# Fitting a minibinder to a DUF6980 protein

A tryptophan side chain extends from one of the target's helices, offering a broad aromatic surface to anything that docks beside it. The target is a DUF6980 domain-containing protein, and the starting design is a helical minibinder of 71 residues. All structures and outcomes here are model predictions, untested in the lab.

Target sequence: MNCEQFKRSYNKFDGAANVIHWKDIETPEYASYSDHMQDCHACRDWFQTEQVKDWKIDASAYPCIHMAYHANYRCASHQDAWECPSSLIVYVDQYDEYGIPIRDGGTSYWKIDCCPWCGNALPQSKRELWLQKLRALGHDPMNHYDKIPAEYKSAKWYKDNHFPDLRLV

Starting binder: SKFRLAMKVYALLKVALKMFEKGEDITELAERLSEISESVDAEELLSKKTVEEVKKYVSEAMEKPRHILFQ

Here is the predicted structure of the unmutated complex.
């Protein structure tokens, strides 16, 4: 399957208006489509761009298409990225940072400073500023997290305007 | 390949959810997903957690009336 054929097959299998029978997924066409997505970096980036559009996510709000796609990806059976084993990236809006989840049953993650796919710089974490501001207000978030102001548990503490408190979809 | 199998499994689950929401009979698809979850290829290529998720979804779909699962 070449790149042009891949983009036509996308409309059939993953396009927003697709009307497929589940047996269409069990075909050589779908197998070739799947292989091309694995093997062709440009078509995988194109696929992620089309998916992010279908999700109505503003890709320009993200450091790159890979963060827009992976931070918003959810598997069919989970809406929470921490519970979805196929979610590769989490965005932690509280500190404006991206991470690779550690699958320990909690919300542990390794913060990353650049995109593993394209190398684009990710936001500088606001975690140190978050600590400084809370301590300046007389809080001890490391020992008494439950007592900090609610706006410090989301992006609200560093944004002038409300964003919806959506956990990335 | 592991990627090809993962792509197929997630595509089938997505279609199953759409069919279920529409009240369509998912019995044949649920049986196909069960076969995949028990195959040697799935055991070698998918994580144990993914296989258990597929089995759980299939069991719930086969045991519950469709209209109850939409409510």
């Amino acid at each position: 399957m070449n790149c042009e054929q891949f983009k036509r097959s996308y409309n059939k299998f993953d396009g927003a208006a697709n009307v497929i029978h589940w047996k269409d997924i069990e075909t050589p066409e779908y197998a070739s489509y799947s292989d091309h997505m694995q093997d062709c970096h440009a078509c995988r980036d194109w696929f992620q761009t089309e998916q992010v559009k279908d999700w109505k996510i503003d890709a320009s709000a993200y450091p790159c298409i890979h963060m827009a796609y992976h931070a918003n990806y959810r598997c069919a059976s989970h809406q929470d990225a921490w519970e979805c084993p196929s979610s590769l990236i989490v965005y932690v809006d509280q500190y404006d940072e991206y991470g690779i989840p550690i699958r320990d049953g909690g919300t542990s993650y390794w913060k990353i400073d650049c995109c593993p796919w394209c190398g684009n710089a990710l936001p500088q974490s606001k975690r140190e500023l978050w600590l400084q501001k809370l301590r300046a207000l007389g809080h001890d978030p490391m020992n008494h997290y439950d007592k900090i102001p609610a706006e410090y548990k989301s992006a609200k503490w560093y944004k002038d305007n409300h964003f919806p408190d959506l956990r990335l979809v | 390949s592991k990627f090809r199998l993962a792509m197929k499994v997630y595509a089938l689950l997505k279609v199953a959810l759409k069919m279920f929401e529409k009240g369509e009979d998912i019995t044949e698809l649920a049986e196909r997903l069960s076969e995949i979850s028990e195959s040697v290829d799935a055991e070698e290529l998918l994580s144990k957690k993914t296989v258990e998720e597929v089995k759980k979804y299939v069991s719930e779909a086969m045991e519950k009336p469709r209209h109850i699962l939409f409510q």

Binder helix 1 lies across the site and joins helix 2 around target W22. Each step changes the binder and is compared with the baseline, the best design so far.

## Step 1: V15→K + M19→L

On helix 1, V15 touches target I20 and W22, and M19 also meets W22. How do lysine and leucine fare here?

Result: The variant ranks lower, with no reliable pose. A charge may sit poorly on this nonpolar patch, though M19→L could contribute.

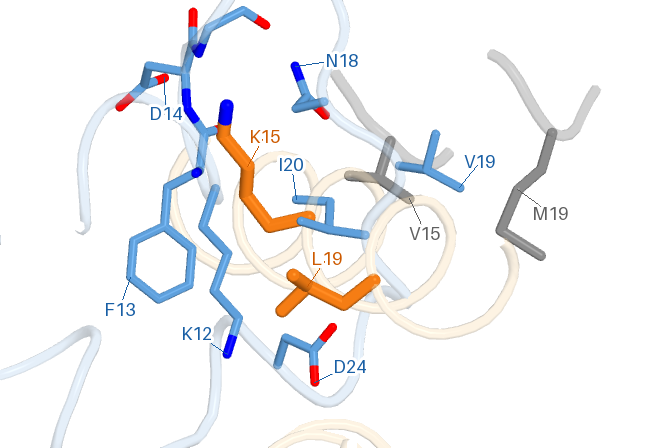
V15→K + M19→L near target N18 and I20, with old side chains gray, new ones orange and target residues blue. Only one of the repeated predictions is pictured each time, with dashes for its possible hydrogen bonds; only those that persist from model to model count as bonds in the text.

## Step 2: R4→L + K8→R + L29→E

R4 and K8 form salt bridges with target D35 and E26, respectively, while L29 on helix 2 rests against target W22. What does rearranging the charges do?

Result: Predicted affinity decreases, and the binder's placement is uncertain. Removing R4's charge and putting an acid beside the tryptophan are both plausible costs.

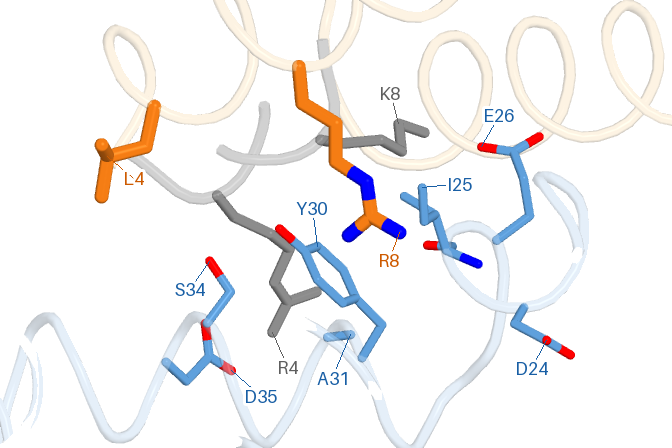
R4→L + K8→R near target E26, A31 and D35.

## Step 3: R4→F + L29→E

R4 also touches target A31. Does an aromatic ring suit that spot, with glutamate again replacing L29 at target W22?

Result: The pair is predicted to impair binding. No dependable pose emerges, but phenylalanine cannot pair with target D35, and glutamate probably covers W22 poorly.

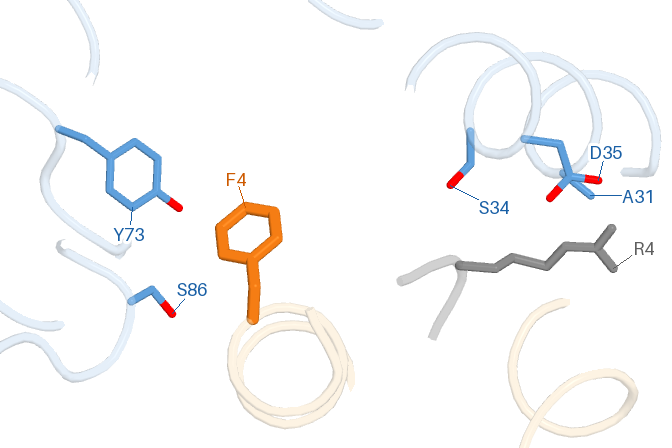
R4→F near target A31, S34 and D35.

## Step 4: M7→F + L29→F + E53→M

M7 lies against target S34 and M37, L29 meets target W22, and E53 on helix 4 grazes target S77, H78 and P85. What does more hydrophobic bulk bring?

Result: By the model, this design is less likely to bind. Its pose is unresolved, but rigid rings may fit less easily than methionine and leucine.

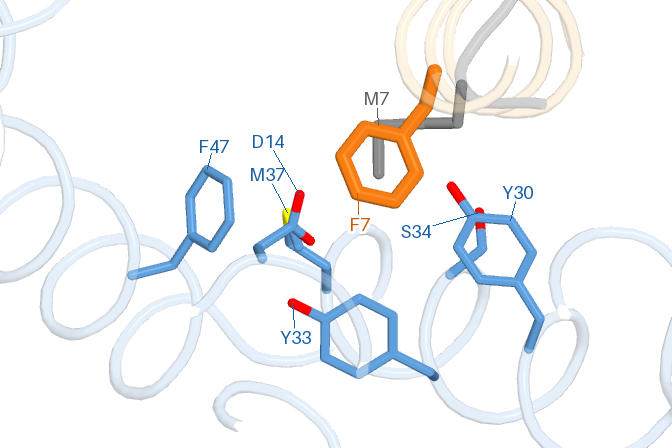
M7→F among target Y30, Y33, S34 and M37.

## Step 5: S1→D + M7→F + K8→E

S1 brushes target Q38, M7 sits on target S34 and M37, and K8 pairs with target E26. How do added acids combine with the ring?

Result: The changes are predicted to diminish binding and yield no clear pose. E8 may repel target E26, although M7→F is also a suspect.

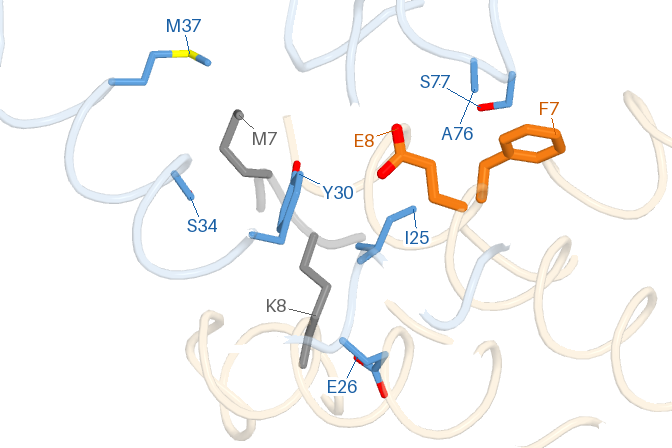
M7→F + K8→E near target I25, E26, Y30 and M37.

## Step 6: R4→D + Y10→L + E53→A

R4 bridges to target D35, Y10 hydrogen-bonds to target S86, and E53 skims the target's S77 loop. What happens when these polar side chains are replaced?

Result: The design ranks lower and cannot be placed reliably. Aspartate facing target D35 likely turns attraction into repulsion, though its effect is not isolated.

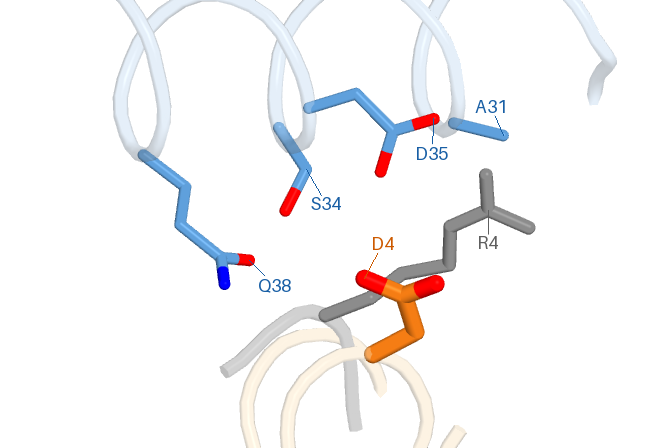
R4→D beside target A31, D35 and Q38.

## Step 7: A11→L + L17→F

On helix 1, A11 contacts target I25 and L17 contacts target A76. Is there room for larger side chains?

Result: Predicted affinity decreases. Crowding at either spot could explain it, but there is no trustworthy pose to confirm that.

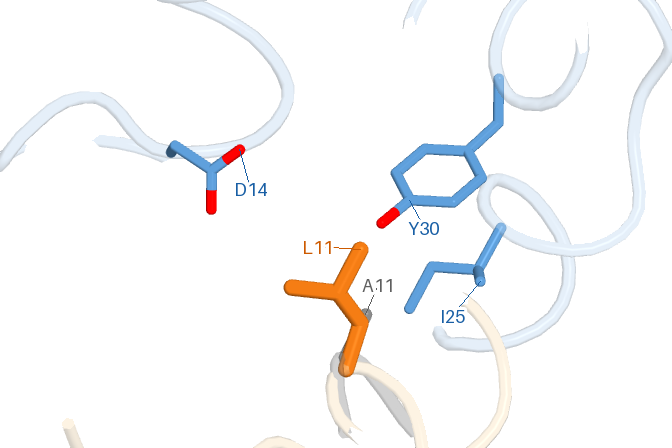
A11→L near target D14, I25 and Y30.

## Step 8: M19→L + L29→R

M19 and L29 both lean on target W22. Arginine can stack on aromatic rings, so how does it do alongside leucine at 19?

Result: The model finds the variant less likely to bind and leaves its position unsettled. Any stacking may fail to repay the loss of the original nonpolar fit.

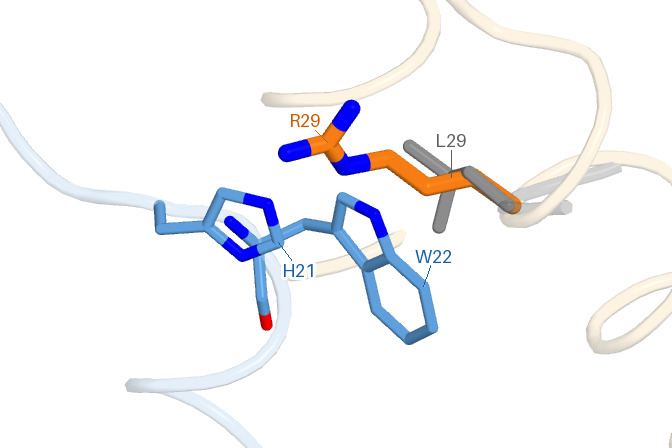
L29→R beside target H21 and W22.

## Step 9: L12→I + E53→N

L12 nestles against target W22 and I25, while E53 only grazes the target's S77 loop. Do such modest swaps matter?

Result: They are predicted to impair binding, with no firm pose. Isoleucine branches nearer the backbone and may fit differently, but the cause is unclear.

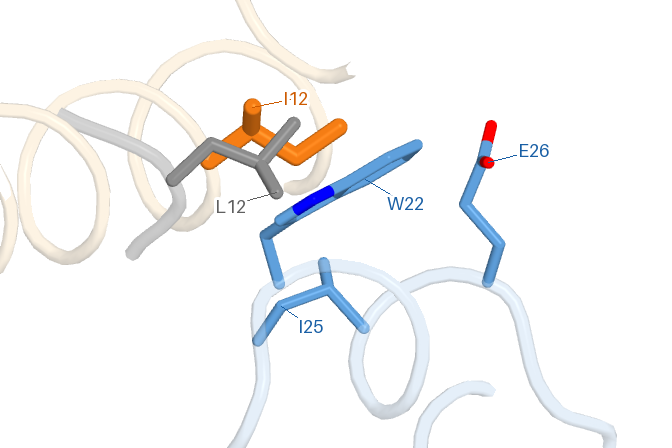
L12→I near target W22, I25 and E26.

## Step 10: V15→S + S34→A

V15 touches target I20 and W22, whereas the binder's S34 has no lasting target contact. What comes of trimming both?

Result: Predicted affinity is about unchanged, so the starting design remains the baseline. S15 still touches target W22 but not I20, and K14 loses its salt bridge to target D14. The contacts do not explain why this costs so little.

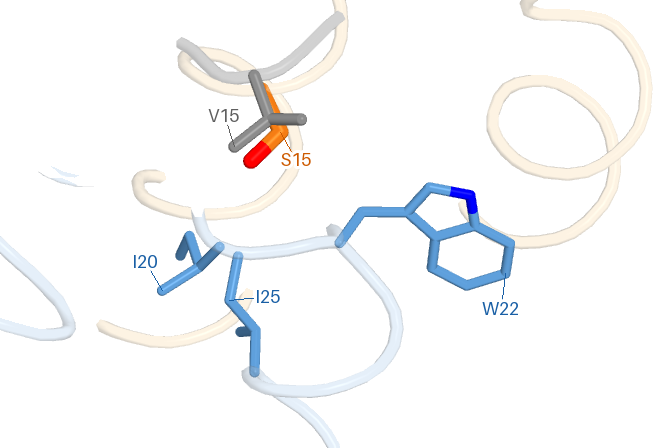
V15→S near target I20, W22 and I25.

## Step 11: F3→S + L5→H + E63→H

F3 rests on target M37 and Q38. Neither L5 on helix 1 nor E63 on helix 4 steadily touches the target. How do a serine and two histidines fare?

Result: The variant ranks higher and becomes the baseline. The pose shifts, with H63 resting on target P85 and hydrogen-bonding to target S86, and K55 gaining a backbone hydrogen bond to target S77. S3 only brushes target Q38, and H5 stays unengaged.

K8, Y10 and K14 lose their respective links to target I25, S86 and D14. The new helix 4 contacts plausibly outweigh these losses, though no single change can be credited.

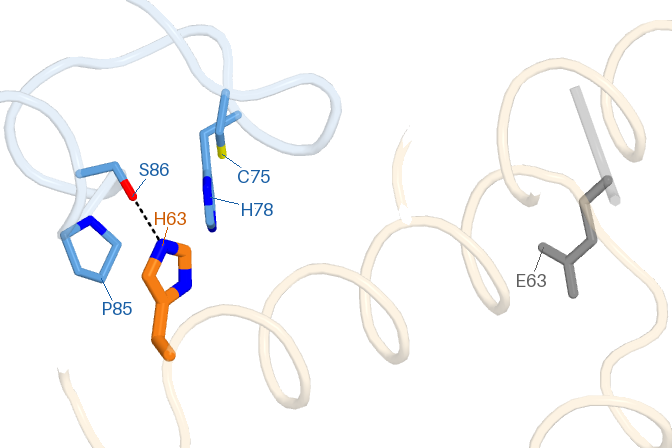
E63→H among target C75, H78, P85 and S86.

## Step 12: L12→E + R66→Q

L12 covers target W22 and I25, while R66 on helix 4 lies against the like-charged target R103. What follows from adding one charge and removing another?

Result: Predicted affinity decreases sharply, and the pose becomes uncertain. Burying glutamate probably costs more than any relief from repulsion.

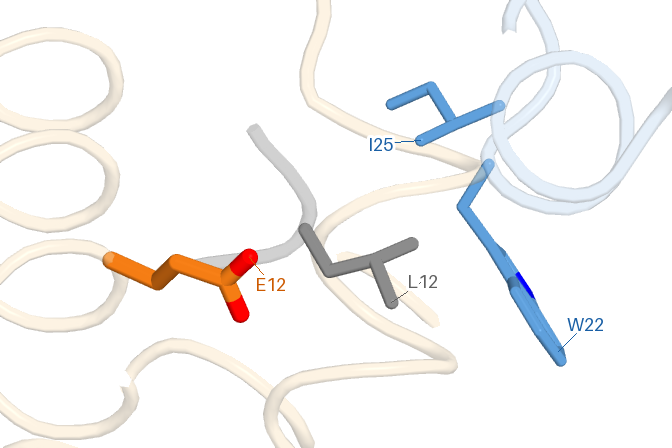
L12→E beside target W22 and I25.

## Step 13: V15→A + M19→F + R66→T

V15 and M19 touch target W22, and R66 meets target R103. Can bulk be redistributed around the tryptophan while position 66 shrinks?

Result: The design ranks far lower, without a dependable pose. Since a small residue at 15 is tolerated in step 10, suspicion falls more on the new ring or the lost arginine.

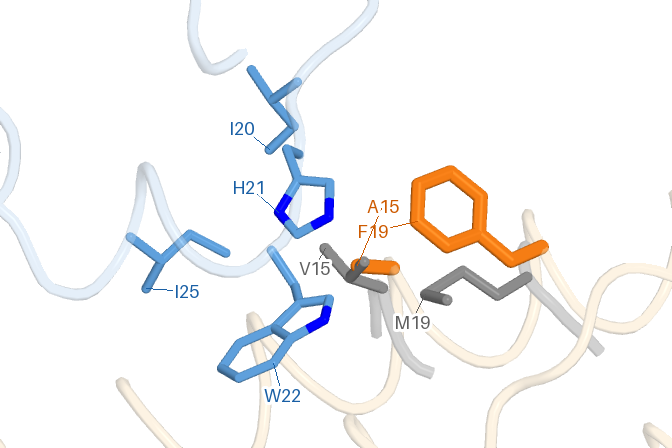
V15→A + M19→F near target I20, H21, W22 and I25.

## Step 14: L12→E + V58→Y

L12 sits on target W22 and I25, and V58 on helix 4 just reaches target S77. How does glutamate do with tyrosine as its partner change?

Result: Binding is much less likely, by the model, and no clear pose forms. Both designs with L12→E fall steeply, suggesting that this patch disfavors an acid.

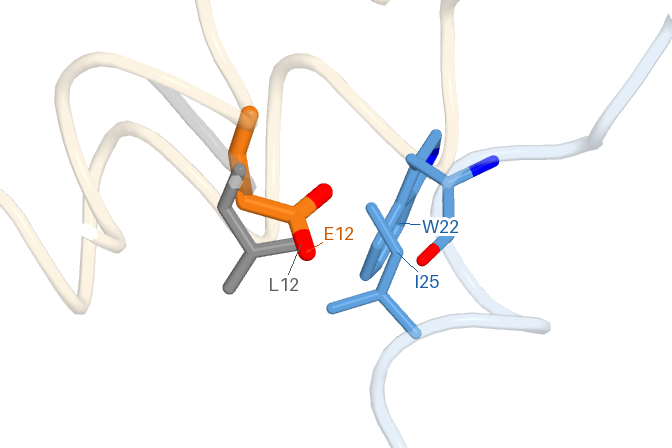
L12→E next to target W22 and I25.

## Step 15: V15→I + S59→G

V15 touches target W22, while S59 on helix 4 hydrogen-bonds to target S77 and H78. What if one grows and the other loses its side chain?

Result: The pair is predicted to improve binding and is carried forward. I15 reaches target I20, W22 and I25, K8 regains target I25, and G59 keeps only the backbone bond to target S77. Isoleucine's extra carbon likely fills the nonpolar patch more completely.

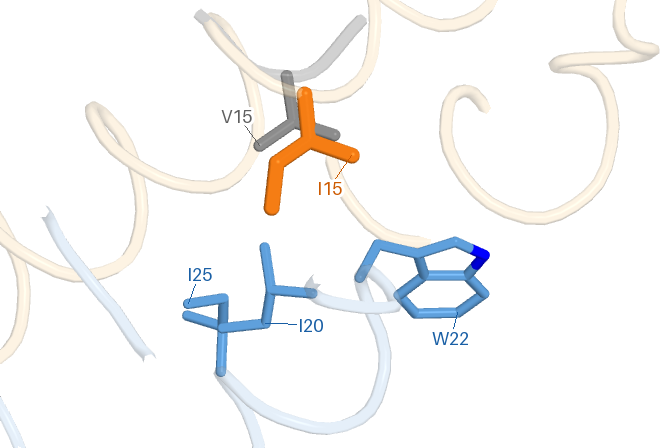
V15→I among target I20, W22 and I25.

## Step 16: K8→W + K56→L

K8 lies along target I25, and K56 on helix 4 lightly touches target S77. Do hydrophobic replacements suit these spots?

Result: They are predicted to diminish binding greatly, leaving the placement unresolved. Tryptophan may be too bulky, and it removes a positive charge near target E26.

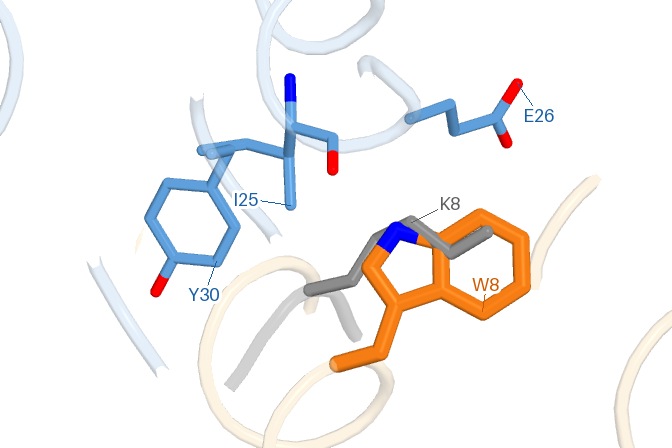
K8→W near target I25, E26 and Y30.

## Step 17: S3→F + G59→S

S3 contacts target Q38, and G59 has a backbone hydrogen bond to target S77. What does restoring the original residues do?

Result: Predicted affinity increases greatly, giving a new baseline. F3 spreads across target S34, M37, Q38 and R44. S59 touches target C75 and hydrogen-bonds to the backbone and side chain of target S77. M7 adds packing with target Y30 and Y33, and K8 with target E26, while H63 loses packing with target C75 and S86.

Broader nonpolar coverage and added hydrogen bonding may both help. An improved design can evidently carry unhelpful changes, which makes reversions worth testing.

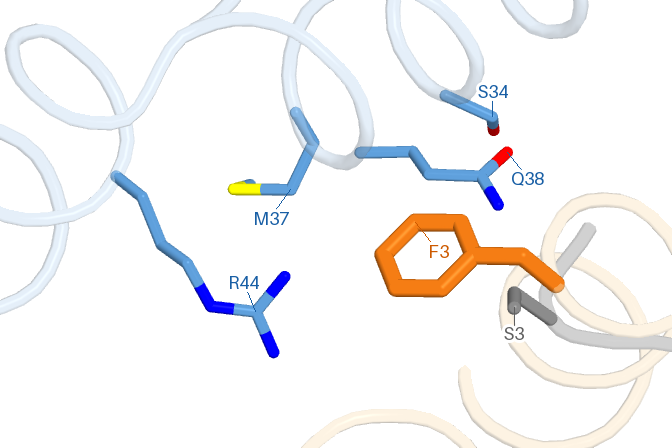
S3→F among target S34, M37, Q38 and R44.

## Step 18: L29→F + R32→M

On helix 2, L29 and R32 both contact target W22, and R32 also pairs with target E26. Does the tryptophan prefer more hydrophobic neighbors?

Result: The variant ranks far lower and is dropped. Both new residues still touch W22, but methionine cannot form the salt bridge. E28 also loses its bridge to target K23, and H63 its hydrogen bond to target S86. Nonpolar contact apparently cannot replace these polar links.

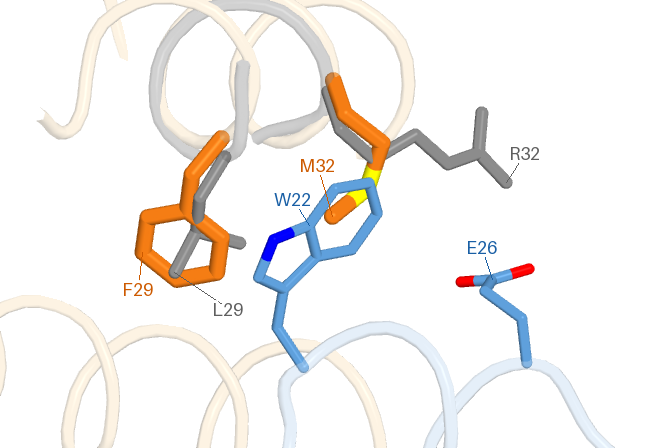
L29→F + R32→M beside target W22 and E26.

## The resulting design

The best design comes from step 17 and ranks far higher than the start. Its net changes are L5→H + V15→I + E63→H.

Final binder: SKFRHAMKVYALLKIALKMFEKGEDITELAERLSEISESVDAEELLSKKTVEEVKKYVSEAMHKPRHILFQ

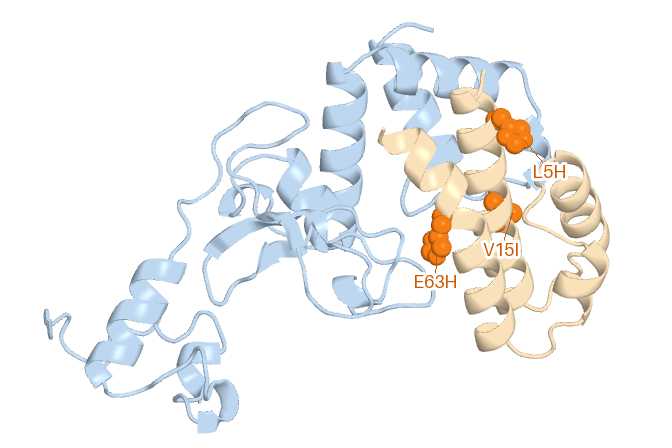
The whole complex, with the target pale blue, the binder pale orange and side chains that differ from the start as orange spheres.

## What this target wants

The predictions favor closely fitting aliphatic side chains around target I20, W22 and I25, supplied by binder L12, I15, M19 and L29, with a small A11 alongside. Nearby, they favor an aromatic F3 and a flexible M7 against the target helix bearing S34 and M37.

Complementary charges border this core. Binder R4 pairs with target D35, K8 and R32 with target E26, K14 with target D14, and E28 with target K23. On helix 4, the favored design uses S59 and H63 to hydrogen-bond to target S77 and S86, while R66 rests on target Y73 and F70 on target Y69, H70 and L88.

Because changes come in groups, individual lessons remain inferences. Still, the predictions argue against charges at binder positions 12, 15 and 29, extra bulk at 7, 11 and 29, and removing or reversing the positive charges at 4, 8 and 32.